Engineer: The target is an SCP-2 sterol transfer family protein from Nannocystis.

Target sequence: MNVQRFFNEDLPAALRRNPTGAAEIGGTYQFRISGPGGGEWWVEVTRTKTGVWQGYWPGAQCELAIDSADFKSLVTGDPDMADALATTGRLVVMGSKSLVARVGMLSQL

Starting nanobody, numbered sequentially along the chain: QLQLVESGGGLVQAGGSMRLSCAASRNIKDLLVGWHRQAPGKQRELVAKIAGTDTDYADSVKGRFTISRDNTKNTVYLQMNSLKVEDTAVYYCAAADDSSGKLYWGQGTQVTVSS

Predicted starting complex, target first:
Amino acid sequence: MNVQRFFNEDLPAALRRNPTGAAEIGGTYQFRISGPGGGEWWVEVTRTKTGVWQGYWPGAQCELAIDSADFKSLVTGDPDMADALATTGRLVVMGSKSLVARVGMLSQL
Amino acid sequence: QLQLVESGGGLVQAGGSMRLSCAASRNIKDLLVGWHRQAPGKQRELVAKIAGTDTDYADSVKGRFTISRDNTKNTVYLQMNSLKVEDTAVYYCAAADDSSGKLYWGQGTQVTVSS
Repeated sequence: MNVQRFFNEDLPAALRRNPTGAAEIGGTYQFRISGPGGGEWWVEVTRTKTGVWQGYWPGAQCELAIDSADFKSLVTGDPDMADALATTGRLVVMGSKSLVARVGMLSQL
Repeated sequence: QLQLVESGGGLVQAGGSMRLSCAASRNIKDLLVGWHRQAPGKQRELVAKIAGTDTDYADSVKGRFTISRDNTKNTVYLQMNSLKVEDTAVYYCAAADDSSGKLYWGQGTQVTVSS
């Protein structure tokens, strides 16, 4: 799993391929990925606008800060990983905690 | 590159109205465009956003502010009514551009609401 490829290629393609699944997930997300291959991405997943853009906007419903290695662990499908990373301070979440569970769903589109 | 230029800011008395404009350097039809603001000593916050015909607003401005667009002029507007002193801020236009896959920001316009 490559963070740059995930945000720049895989996720945008998945959103186009499965608009119904994306709409069921919903939300606005700001990702801040540190470490090798990291970056910042805004993800909009709503019924009328879906997309992934490189950069930072304040005010996402859910903002996540995590390093690239831990992000790979988070999105590989381990259902307990988000809680484990948050408990140890390796995943920092601002905003809606209920949307954190949906990050794994975005990776499964 | 997408360029965004804000205009229309200035001084207004509380209770008054003002319209801000965000002119884009190219077609805005497929853009997600937002207005943000930053008051002195505070963090920048989303005020309103528009994509196609869908709009969303911060709770603090609902019923007073309206975001709209004119695709023929490549311009997004923020109509601000019933202005309050707490609306004083620098207002920034921002856009999420599908063609580049990036977010862009304007340089901002000052709005000052006096009592």

Analyst: All structures and binding outcomes here come from computation, not measurement.

Engineer: What does Ala94Leu + Gly101Tyr do in the binder's CDR3?

Analyst: Predicted binding is stronger, making this the current lead. Leu94 rests against target Trp57 as alanine did, and Tyr101 keeps the backbone hydrogen bond to target Gln54. Binder Lys49 gains contact with that tryptophan while binder Trp105 loses it. Neither swap can be credited alone.

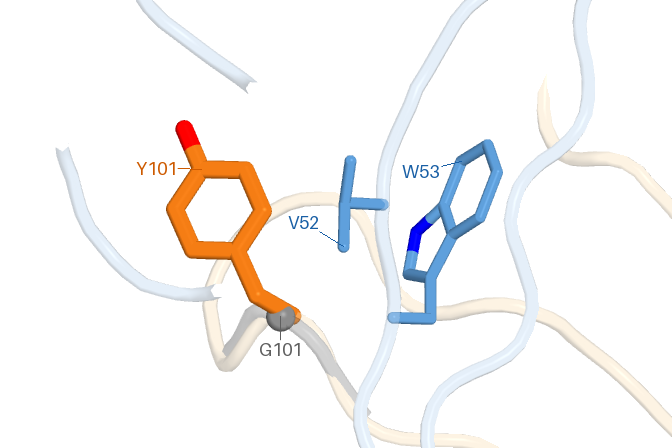
Gly101Tyr beside target Val52 and Trp53, with the old side chain gray, the new one orange and target residues blue. Each close-up shows one of several predicted models, with close polar atoms joined by dashes; the discussion ignores those that don't recur across predictions.

Engineer: On that lead, what about Leu94Ala + Ala96Gly?

Analyst: The calculation favors it, so it becomes the current lead. The restored Ala94 still meets target Trp57. Gly96 gives up alanine's packing against target Trp53, while binder Leu32 gains contact with target Trp42 and Trp53. Removing bulk may let the binder settle differently against these rings.

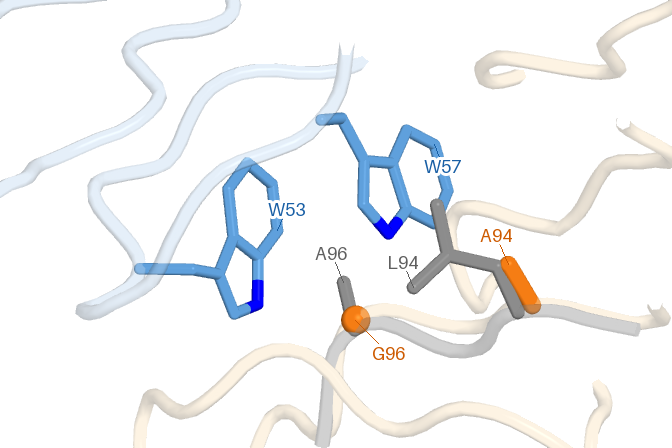
Leu94Ala + Ala96Gly near target Trp53 and Trp57.

Engineer: And Ala95Leu, between those positions?

Analyst: Predicted binding is about the same, and the lead stays. Both side chains only graze target Trp57, so the added hydrophobic bulk finds no new contact.

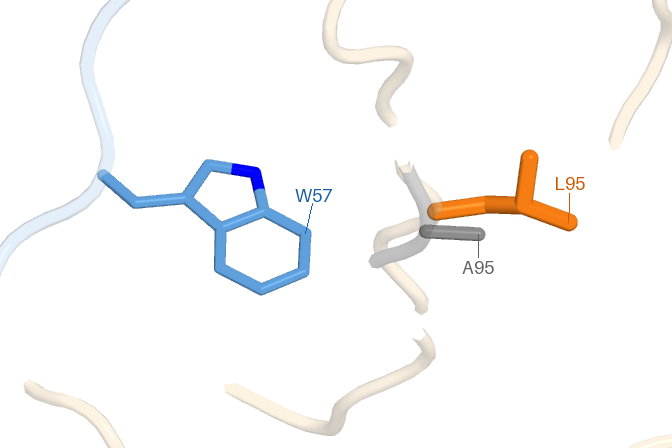
Ala95Leu near target Trp57.

Engineer: How about Gly52Glu + Ala94Arg, in CDR2 and CDR3?

Analyst: The pair is strongly disfavored by the calculation and is dropped. Gly52 lay at the edge of target Thr48 and Lys49, and Ala94 sat against target Trp57. The variant has no reliable modelled placement, though long, charged side chains may be hard to fit at one or both sites.

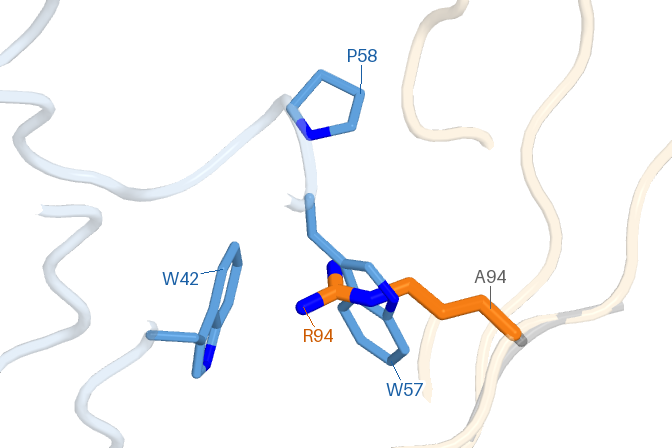
Ala94Arg overlaid on the lead's pose, with target Trp42, Trp57 and Pro58.

Engineer: What comes of Thr53Gly + Leu103Pro?

Analyst: By the model, it is far less likely to bind, and its position is uncertain. In the lead, Thr53's backbone bonds to target Thr48, while Leu103 lies across target Trp53, Gly55, Tyr56 and Trp57 and pairs backbones with Gln54. Proline lacks an amide hydrogen and could disrupt that pairing, but glycine may also loosen CDR2.

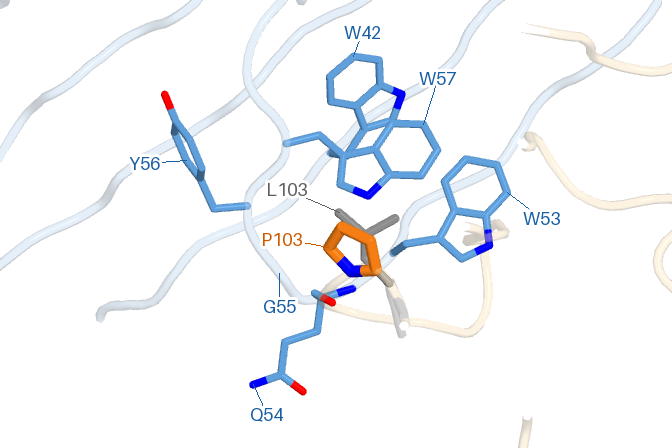
Leu103Pro overlaid on the lead's pose, with target Trp42 and Trp53 through Trp57.

Engineer: The next step is Asp98Ser + Lys102His, both in CDR3.

Analyst: Predicted binding is much weaker. Asp98 made a salt bridge with target Lys49 and a hydrogen bond to target Trp53, and serine keeps neither. His102 gains packing and a hydrogen bond at target Gln54, which lysine only brushed, but this apparently does not compensate.

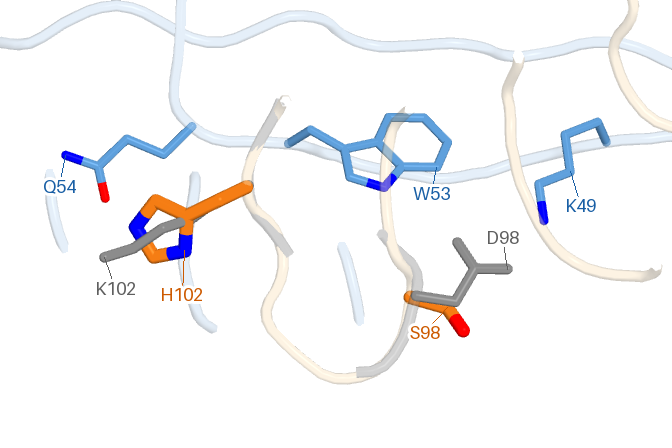
Asp98Ser + Lys102His with target Lys49, Trp53 and Gln54.

Engineer: What about Leu31Glu + Ala94Tyr, in CDR1 and CDR3?

Analyst: The calculation heavily disfavors it. Position 31 hardly reaches target Lys49 either way. Tyr94 loses alanine's contact with target Trp57, and binder Leu32 shifts from target Trp42 and Trp57 toward Glu44 and Lys49. Tyrosine may be too large here, although the new charge could also matter.

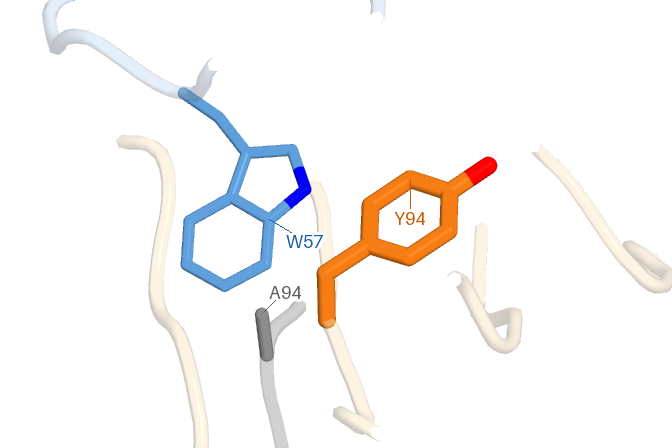
Ala94Tyr with target Trp57.

Engineer: And Ala51Phe + Tyr101Gly?

Analyst: The model finds it about as likely to bind, so the lead is retained. In CDR2, Phe51 adds packing against target Thr50 and Trp53 but loses alanine's backbone bond to target Thr48. Gly101 keeps the bond to target Gln54, which needs no side chain. Gains and losses may cancel.

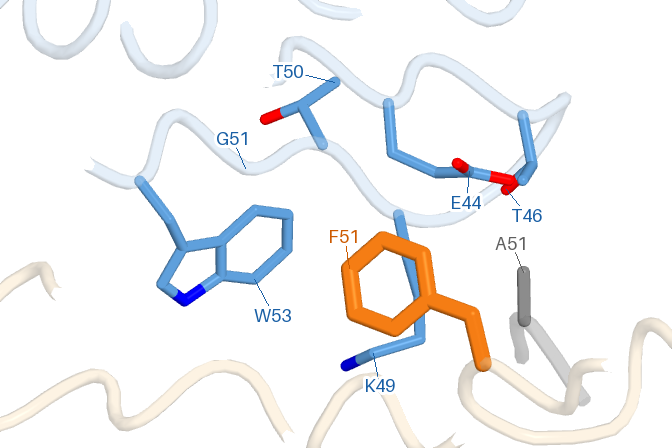
Ala51Phe among target Glu44, Thr46, Lys49, Thr50, Gly51 and Trp53.

Engineer: What does Asp97Asn do alone?

Analyst: It is neither favored nor disfavored by the calculation, and is not kept. Both residues bond to target Trp53 through the backbone, so this CDR3 charge seems dispensable.

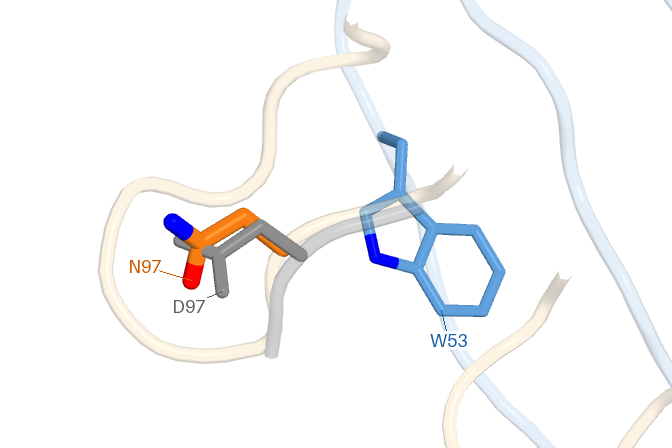
Asp97Asn beside target Trp53.

Engineer: How does Leu32Ile + Lys102Ile fare?

Analyst: Binding is predicted to be far weaker, with no dependable bound arrangement. Leu32 nestled against target Trp42, Trp53 and Trp57, whereas Lys102 was peripheral. Isoleucine branches nearer the backbone and may fit those rings poorly, but the swaps cannot be separated.

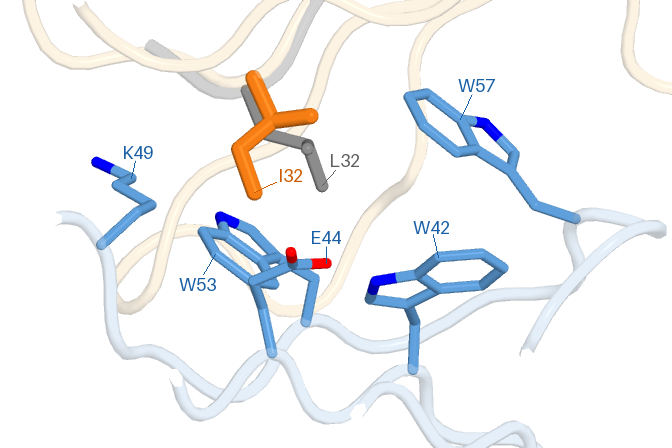
Leu32Ile overlaid on the lead's pose, with target Trp42, Glu44, Lys49, Trp53 and Trp57.

Engineer: And Lys102Gln + Leu103Val?

Analyst: This variant is much less likely to bind, by the model. Gln102 remains peripheral. Val103 keeps the backbone bond to target Gln54 and contact with Gly55 and Trp57, but loses target Trp53 and Tyr56. Valine may be too short to span this surface.

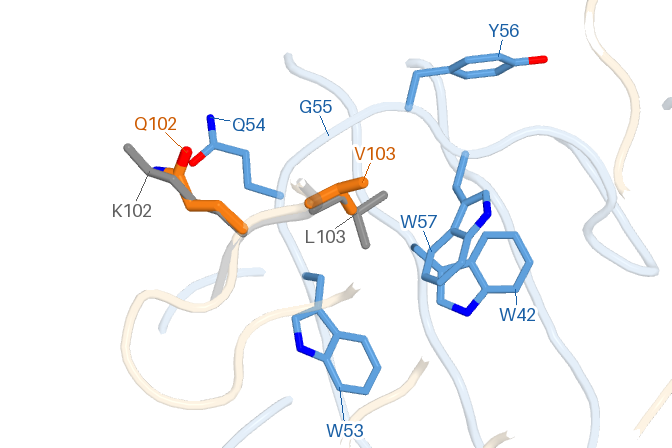
Lys102Gln + Leu103Val with target Trp42 and Trp53 through Trp57.

Engineer: What happens with Ala95Trp?

Analyst: Predicted binding is stronger, and this becomes the current lead. Trp95 still only grazes target Trp57, so its own contacts do not explain the gain. Elsewhere, binder Asp54 gains hydrogen bonds to target Thr46 and Thr48, while binder Leu32 loses target Trp42 and binder Asp98 loses its bond to target Trp53. The large ring may reposition the loops in a way leucine does not.

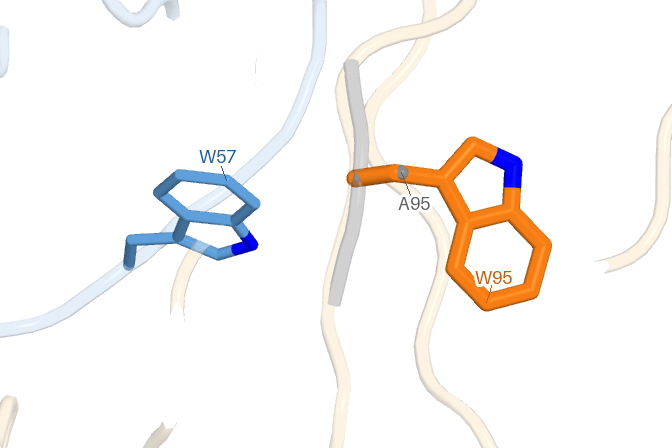
Ala95Trp near target Trp57.

Engineer: From there, what about Asp30Met + Lys102Tyr?

Analyst: The calculation strongly disfavors it. In CDR1, Asp30's backbone bonded to target Lys49, but neither new residue holds a steady target contact. Binder Asp54 also loses its newly gained contacts, suggesting a wider shift.

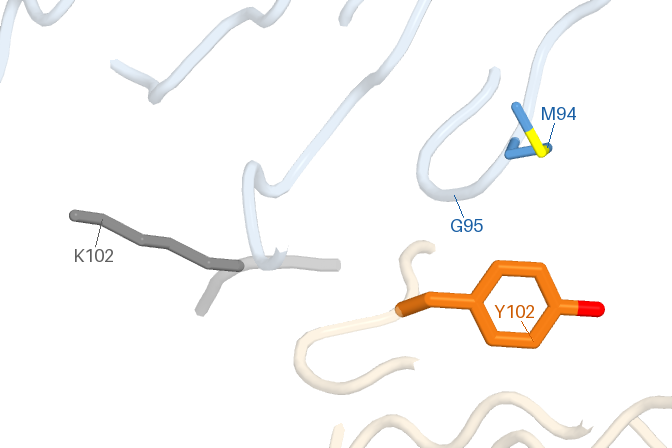
Lys102Tyr with target Met94 and Gly95, the old binder overlaid on the new pose.

Engineer: And Thr53Ser + Asp56Asn, within CDR2?

Analyst: Predicted binding is essentially unchanged, so the lead stands. Serine retains a hydroxyl and both hydrogen bonds to target Thr48. Asn56 loses only a marginal approach to target Gln61.

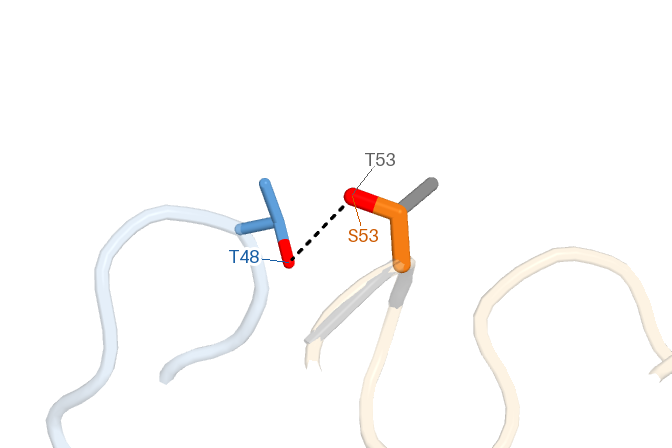
Thr53Ser beside target Thr48.

Engineer: The next step is Ala94Asn + Asp98Glu.

Analyst: The model makes binding far less likely and cannot place the variant reliably. Asparagine puts a polar group where alanine met target Trp57. Glutamate keeps the charge that paired with target Lys49 but lengthens its reach. Either could upset the fit.

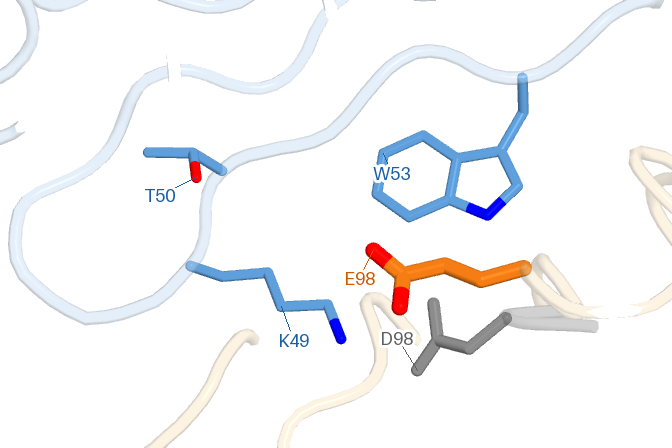
Asp98Glu overlaid on the lead's pose, with target Lys49, Thr50 and Trp53.

Engineer: What about Gly52Asp + Asp97Met?

Analyst: Predicted binding is much weaker, with no trustworthy complex to inspect. Gly52 bordered target Thr48 and Lys49, and Asp97's backbone bonded to target Trp53. Both acidic replacements at 52 fare poorly, hinting that the loop needs glycine's size or flexibility, though neither comes alone.

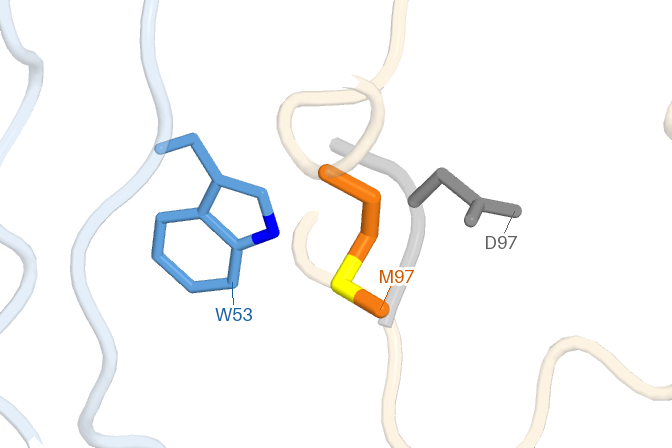
Asp97Met overlaid on the lead's pose, with target Trp53.

Engineer: And Gly96Leu + Leu103Tyr?

Analyst: It is sharply disfavored by the calculation, and its docking is unresolved. Gly96's backbone bonded to target Trp53, while Leu103 fitted against all three target tryptophans in this patch. Larger side chains may crowd that close approach.

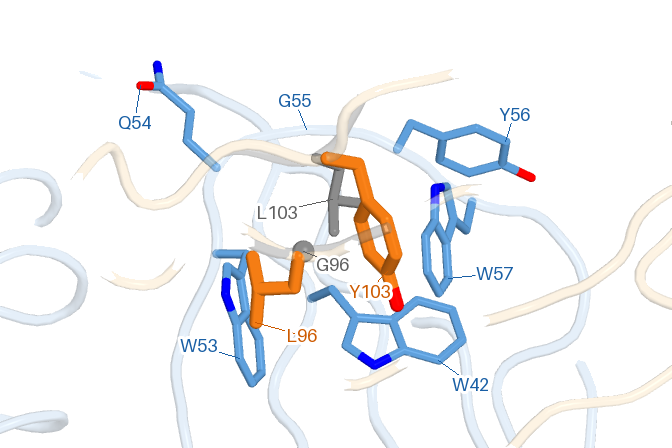
Gly96Leu + Leu103Tyr overlaid on the lead's pose, with target Trp42 and Trp53 through Trp57.

Engineer: Which design ranks highest overall?

Analyst: The one carrying Ala95Trp + Ala96Gly + Gly101Tyr, whose predicted binding is far stronger than the start's.

Its sequence: QLQLVESGGGLVQAGGSMRLSCAASRNIKDLLVGWHRQAPGKQRELVAKIAGTDTDYADSVKGRFTISRDNTKNTVYLQMNSLKVEDTAVYYCAWGDDSSYKLYWGQGTQVTVSS

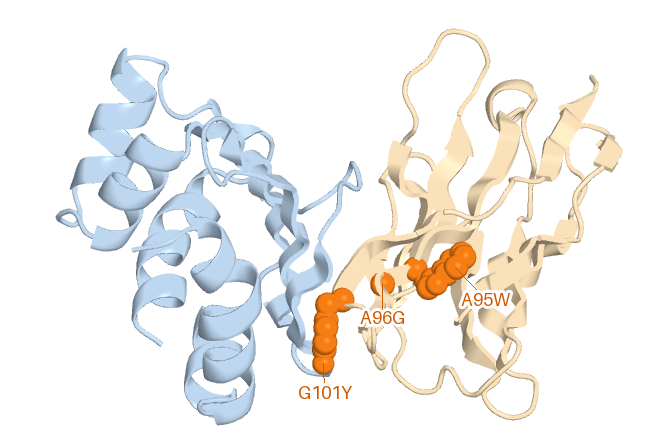
The final complex, with the target pale blue, the binder pale orange and side chains that differ from the start as orange spheres.

Engineer: What does this target want from a binder?

Analyst: The predictions favor closely fitted packing around target Trp42, Trp53 and Trp57. The binder supplies leucines at 32 and 103 and small residues at 94 and 96, with framework His36 and Trp105 against target Trp57 and Pro58. Tryptophan at binder position 95 is favored, apparently indirectly.

Around that core, they favor CDR3 backbone bonds to target Trp53 and Gln54, a hydroxyl at binder position 53 for target Thr48, and three salt bridges: binder Asp98 to target Lys49, binder Lys49 to target Glu44, and binder Asp54 to target Arg47.

They disfavor binders that replace Leu32, Leu103, Asp30 or Asp98, or that put an acid at 52, bulk at 96, or arginine, tyrosine or asparagine at 94. Every variant replacing binder Lys102 also fares poorly, despite its slight contact. All these cautions come from paired swaps, so each position's share remains uncertain.